# Substitutions in a minibinder against a Salegentibacter lumazine-binding protein

The target is a lumazine-binding protein from Salegentibacter, or possibly one domain of it.

Target sequence: MKPLILFASLLVFQASFSQVVEDKKAAKQLIEDFYEAFHKQDEKTLKTFAHPKIKMHSVSIDARGSTSLSSETFSNFLDYLVAIPASTKFNEKLHNFEITLNGMIATVSAAYSFYINDQLSHCGVNTFQLIKSRAGNWKIIYFVDTRSKLGCE

Starting binder: MLFALLERARRVASFGFRFRDILYFLEDAARNDGSDDDTKKQLVELLQAFLKVYEKKEKKEKKQ

All structures are computed, and every effect on binding comes from a calculated score rather than an experiment.

## F15E/K57H

The F15E/K57H mutant is predicted to bind worse than the starting design. Binder Glu15 makes no steady contact, while His57, on the third helix, trades lysine's salt bridge with target Asp79 for a hydrogen bond and added packing. The pose shifts, pulling binder Phe19 off target Phe38 and Leu81.

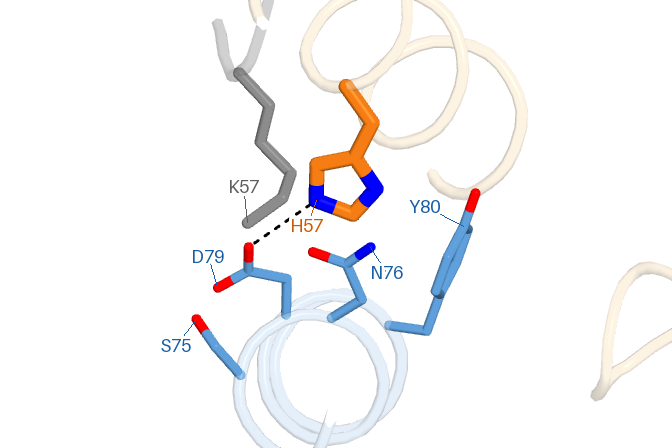
K57H beside target Asn76, Asp79 and Tyr80, with the old side chain gray, the new one orange and target residues blue. Here and below, any dashes link polar atoms that lie close in one sampled model; the description keeps to bonds found in a majority of the models.

## F17Y/R20L/F50I

This mutant ranks far lower than the start. Binder Tyr17 moves from target Tyr80 to Ser58, Ser70 and Glu72, and Leu20 cannot keep arginine's hydrogen bond to target Ser60. The smaller Ile50 no longer reaches target Ala83 or Ile84, so lost hydrophobic packing may contribute.

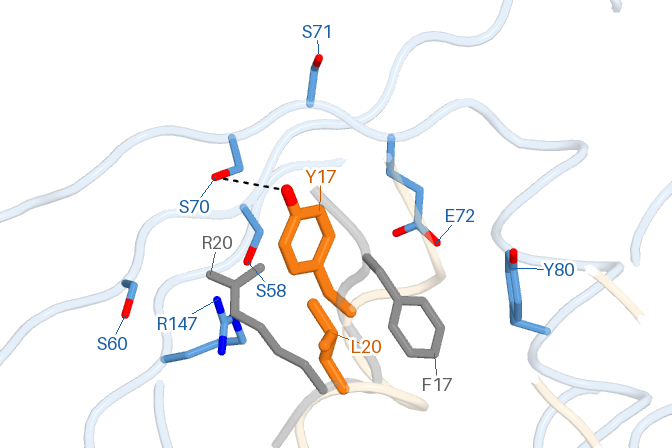
F17Y and R20L with target Ser58, Ser60, Ser70, Glu72 and Tyr80.

## R18L/F25Y/K57H

R18L/F25Y/K57H is expected to enhance affinity and becomes the working design. On the binder's second helix, Leu18 gives up arginine's salt bridge with target Asp145 and packs against Phe38, Phe77, Tyr80 and Leu81, a hydrophobic pocket that plausibly suits leucine. Binder Tyr25 adds a hydrogen bond to target Asn117, and His57 lies against target Asn76, Asp79 and Tyr80. In the shifted pose, binder Phe17 reaches the target strand bearing Met56.

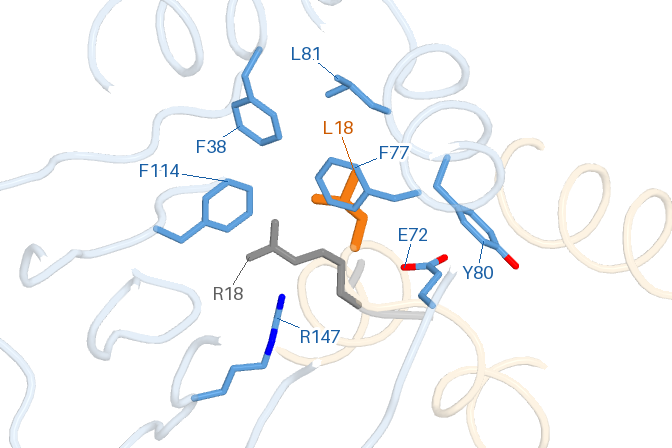
R18L among target Phe38, Phe77, Tyr80 and Leu81.

## F17N/E45F

Against the new working design, F17N/E45F is far inferior by the score. Binder Asn17 keeps its backbone hydrogen bonds, but the small polar side chain abandons phenylalanine's broad packing, including that on target Met56 and Phe77. Binder Phe45 still meets target Pro85 but cannot hydrogen-bond to Ser87.

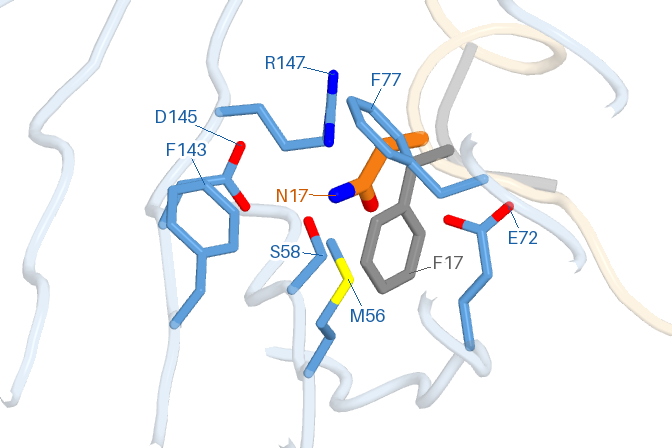
F17N with target Met56, Ser58, Glu72, Phe77 and Arg147.

## S14Y/H57T

This pair is expected to reduce affinity. Binder Tyr14 only grazes the target. Thr57 hydrogen-bonds to target Asn76 but appears too short to retain histidine's contacts with Asp79 and Tyr80.

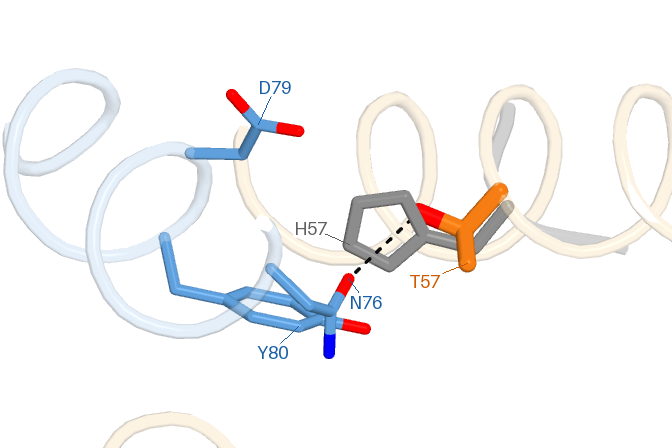
H57T beside target Asn76, Asp79 and Tyr80.

## F50L/Y54M

The F50L/Y54M mutant ranks lower. Binder Phe50 spans target Tyr80 and Ile84, whereas leucine merely brushes Tyr80. Binder Met54 gains packing on that tyrosine, apparently too little to compensate.

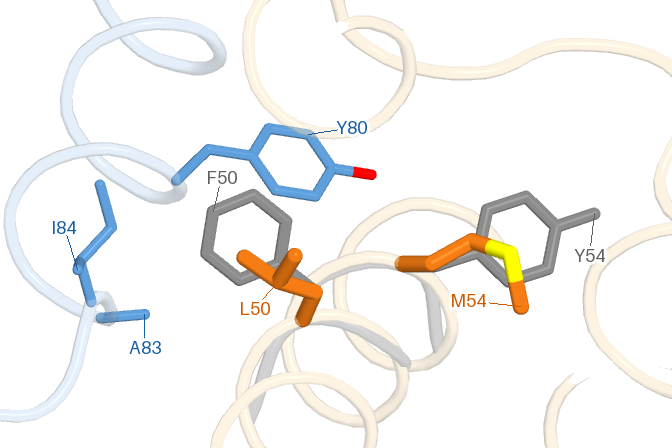
F50L and Y54M with target Tyr80, Ala83 and Ile84.

## V53F/H57T

Binding is predicted to be much worse with V53F/H57T. Binder Phe53 reaches only the target residues that valine already covers, Asp79 and Tyr80, while Thr57 again loses both. Farther away, binder Phe17 loses contact with target Phe77.

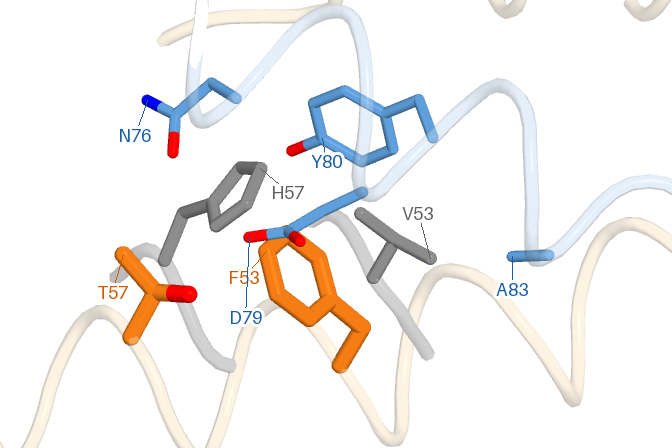
V53F and H57T along target Asn76, Asp79, Tyr80 and Ala83.

## F50K/K60H

These substitutions are expected to reduce affinity sharply. Binder Lys50 puts a charge where an aromatic ring covered target Tyr80 and Ile84, and scarcely makes contact. Binder position 60 is peripheral with either side chain, making F50K the likelier cause.

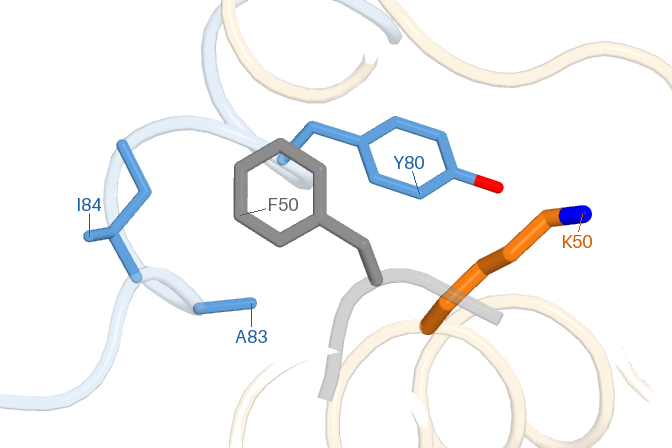
F50K near target Tyr80, Ala83 and Ile84.

## G16S/Y24F

This mutant ranks about level with the working design and is not retained. Ser16, in a binder loop, adds packing on target Tyr80, while Phe24 loses tyrosine's packing on target His122 and Lys149. The effects may cancel, or both may be small.

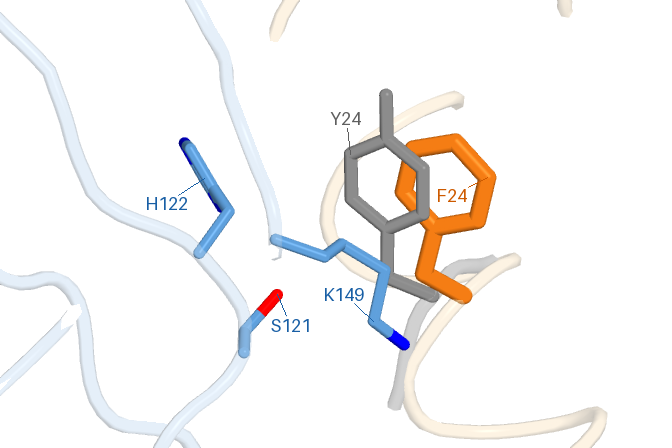
Y24F with target Ser121, His122 and Lys149.

## F50I/V53I

F50I/V53I ranks far lower. Binder Ile53 adds contact with target Ala83, but Ile50 falls short of target Ile84. Hydrophobic character alone seems insufficient at position 50 without the ring's reach.

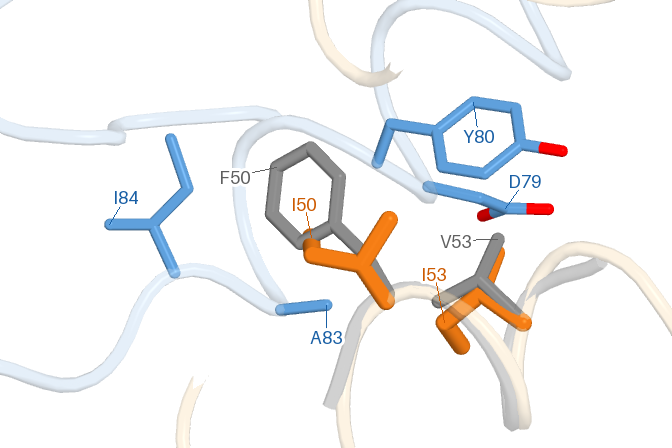
V53I and F50I with target Asp79, Tyr80, Ala83 and Ile84.

## G16S/F17I

This mutant is predicted to bind better and becomes the working design. Binder Ser16 packs on target Tyr80 and hydrogen-bonds to Glu72. Binder Ile17 covers less than phenylalanine did, but keeps target Met56, Ser58 and Phe77 and adds Phe143. Its compact, branched shape may fit this surface well, although the serine could share the credit.

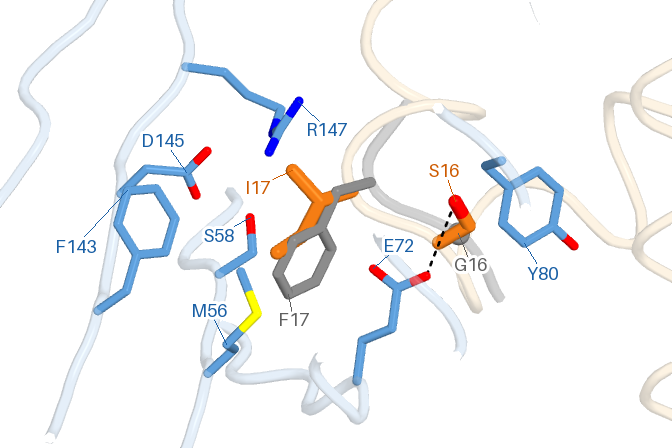
F17I and G16S with target Met56, Ser58, Glu72, Tyr80 and Phe143.

## L18M/F19D/D21L

The triple mutant is far inferior to the updated working design by the score. Binder Met18 retains only Tyr80 of the target pocket, and Asp19 gives up phenylalanine's packing on that residue. Binder Leu21 exchanges polar contacts with target Ser121, His122 and Arg147 for packing on Ile84 and Ile116. Binder Ile17 also loses packing, suggesting that the whole segment is disturbed.

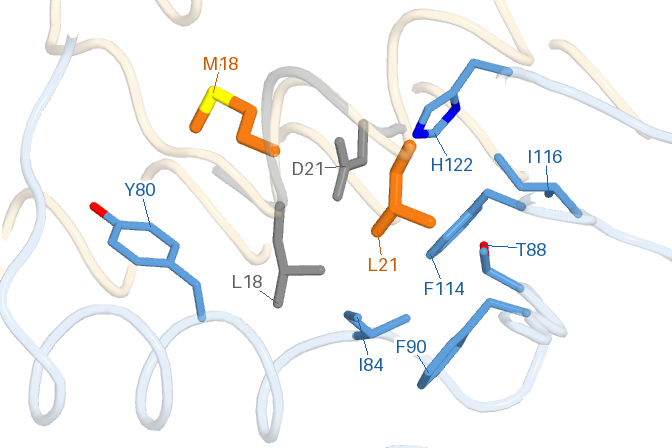
D21L and L18M with target Tyr80, Ile84, Ile116 and His122.

## F15A/F19R/H57D

A large reduction in affinity is expected for this mutant. Binder Asp57 loses histidine's hydrogen bonds and sits near the negative charge of target Asp79, a probable source of repulsion. Binder Arg19 keeps contact with target Tyr80 and adds a hydrogen bond, while position 15 remains marginal.

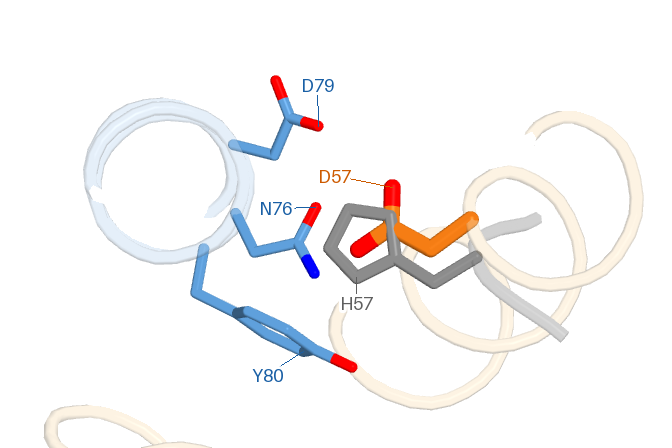
H57D beside target Asn76, Asp79 and Tyr80.

## R20S/I22F

R20S/I22F is superior by the score and is carried forward. Binder Ile22 packs only on target Ile116, whereas the larger Phe22 also reaches Ile84, Thr88, Phe90 and Phe114, apparently filling a largely hydrophobic pocket. Binder Ser20 forfeits hydrogen bonds to target Ser60 and Ser70 but removes a positive charge beside Arg147. Either change could help.

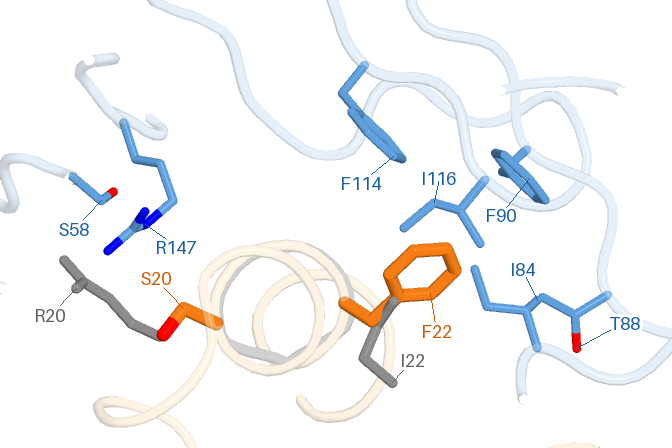
I22F and R20S with target Ile84, Thr88, Phe90, Phe114, Ile116 and Arg147.

## I17L/E45T/F50I

This combination is predicted to bind much worse than the new working design. Binder Leu17 leaves target Met56 and Phe77, Thr45 lacks glutamate's hydrogen bond to target Ser87, and Ile50 misses target Ile84. Their separate costs cannot be resolved.

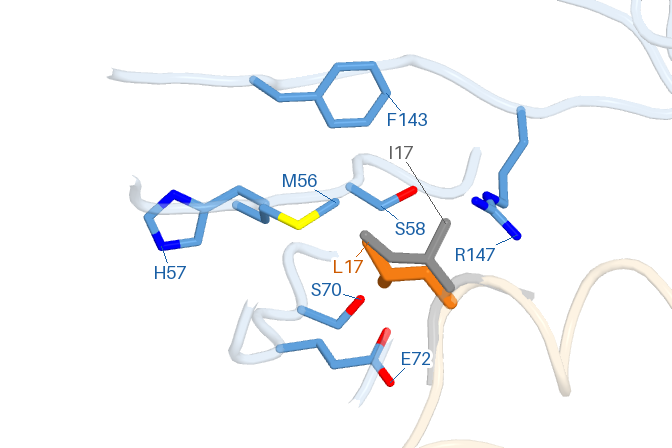
I17L with target Met56, Ser58, Glu72 and Arg147.

## L18A/F22P/F50N

The mutant ranks far lower. Binder Ala18 keeps only Phe77 of its target pocket, and Asn50 loses target Ile84. Binder Pro22 has no steady contact and may also distort its helix. Much of the hydrophobic interface is thus removed at once.

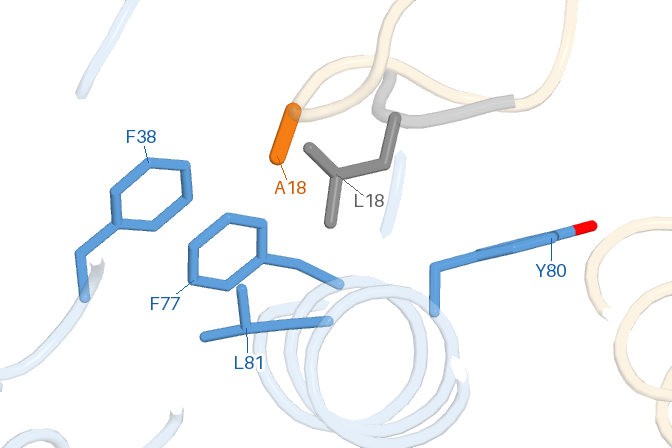
L18A among target Phe38, Phe77, Tyr80 and Leu81.

## I17L/Y24N

I17L/Y24N is inferior by the score. Binder Leu17 again misses target Met56 and Phe77, suggesting that shape matters even between isomers. The shorter Asn24 sheds tyrosine's packing on target His122, Arg147 and Lys149.

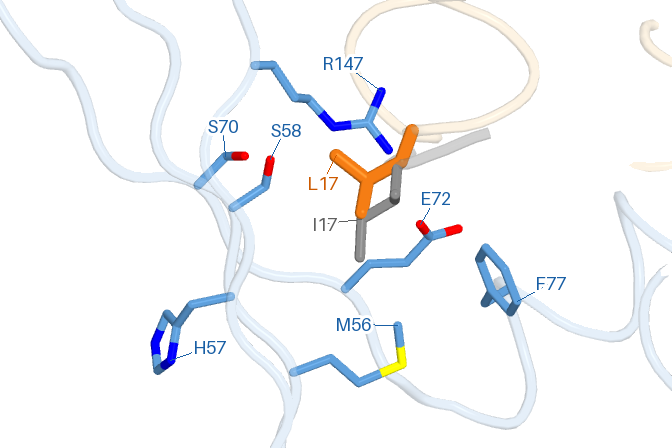
I17L with target Met56, Ser58, Glu72, Phe77 and Arg147.

## S14G/D21G/A30V

Predicted binding is essentially unchanged, and the working design stands. Binder positions 14 and 30 have little or no target contact. Binder Gly21 hydrogen-bonds through its backbone to target Ser121 and His122 and removes a negative charge near Asp145, which may offset the loss of aspartate's side-chain contacts.

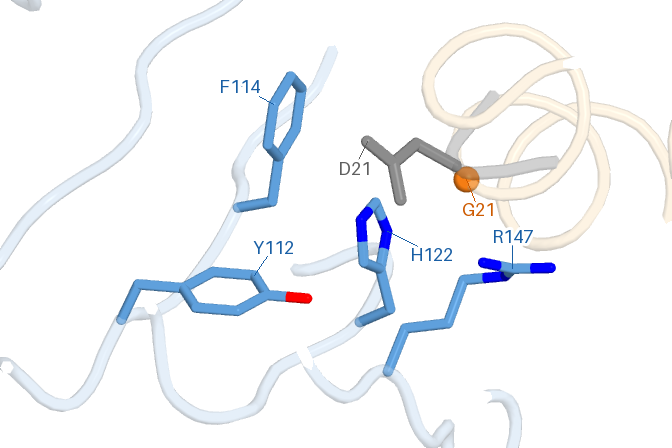
D21G with target Tyr112, Phe114, His122 and Arg147.

## F19P/D28N

This pair is expected to reduce affinity greatly. Binder Pro19 still packs on target Tyr80, so its contacts explain little, though proline could strain the backbone next to binder Leu18. Neutral Asn28 loses aspartate's salt bridge with target Lys149.

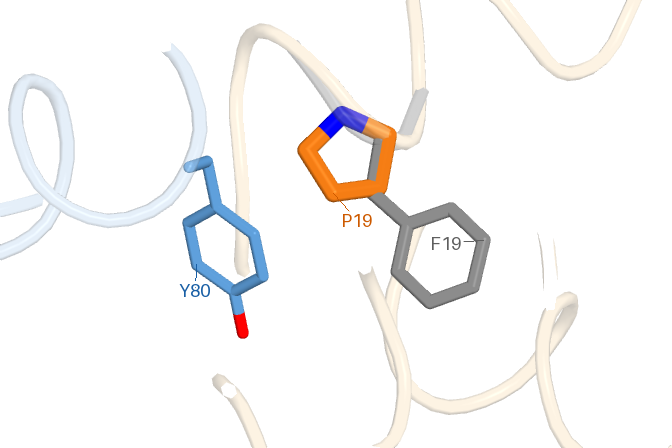
F19P against target Tyr80.

## Final design and target preferences

The best design overall is the R20S/I22F mutant, which carries G16S/F17I/R18L/R20S/I22F/F25Y/K57H relative to the start. It ranks far higher than the starting design, and its interface is predicted with confidence.

Final binder: MLFALLERARRVASFSILFSDFLYYLEDAARNDGSDDDTKKQLVELLQAFLKVYEKHEKKEKKQ

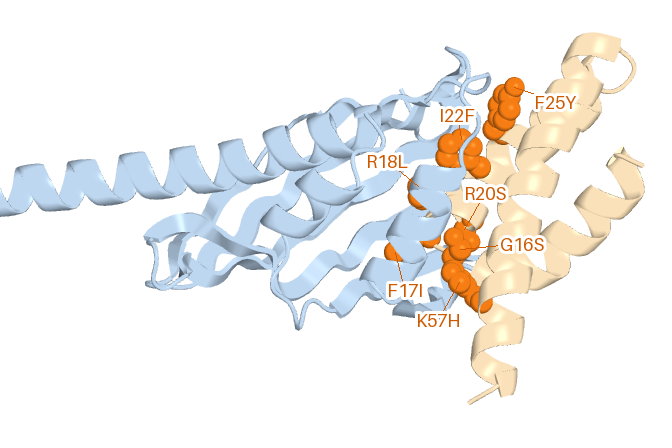
The final complex, with the target pale blue, the binder pale orange and side chains that differ from the start as orange spheres.

The predictions favor a hydrophobic core at the interface, though every substitution was tested alongside others and individual roles are inferred. On the binder's second helix, they favor isoleucine at 17 against target Met56 and Phe77, leucine at 18 among target Phe38, Phe77, Tyr80 and Leu81, and phenylalanine at 22 against target Ile84, Phe90, Phe114 and Ile116. On the third helix, they favor phenylalanine at 50 across target Tyr80 and Ile84, with valine sufficient at 53.

Around this core, the favored binder has Ser16 and Phe19 on target Tyr80, a small neutral residue at 20 beside target Arg147, and Tyr24 along target His122 and Lys149. Its polar contacts pair binder Tyr25 with target Asn117, binder Asp28 with target Lys149, binder Glu45 with target Ser87, and binder His57 with target Asn76 and Asp79. Binder positions 14 and 30 appear less demanding, and 21 can accept glycine.

The predictions argue against shrinking the hydrophobic side chains at binder positions 18, 22 and 50, or placing leucine, asparagine or tyrosine at 17. They also disfavor proline in the second helix and a negative charge at binder position 57, facing target Asp79.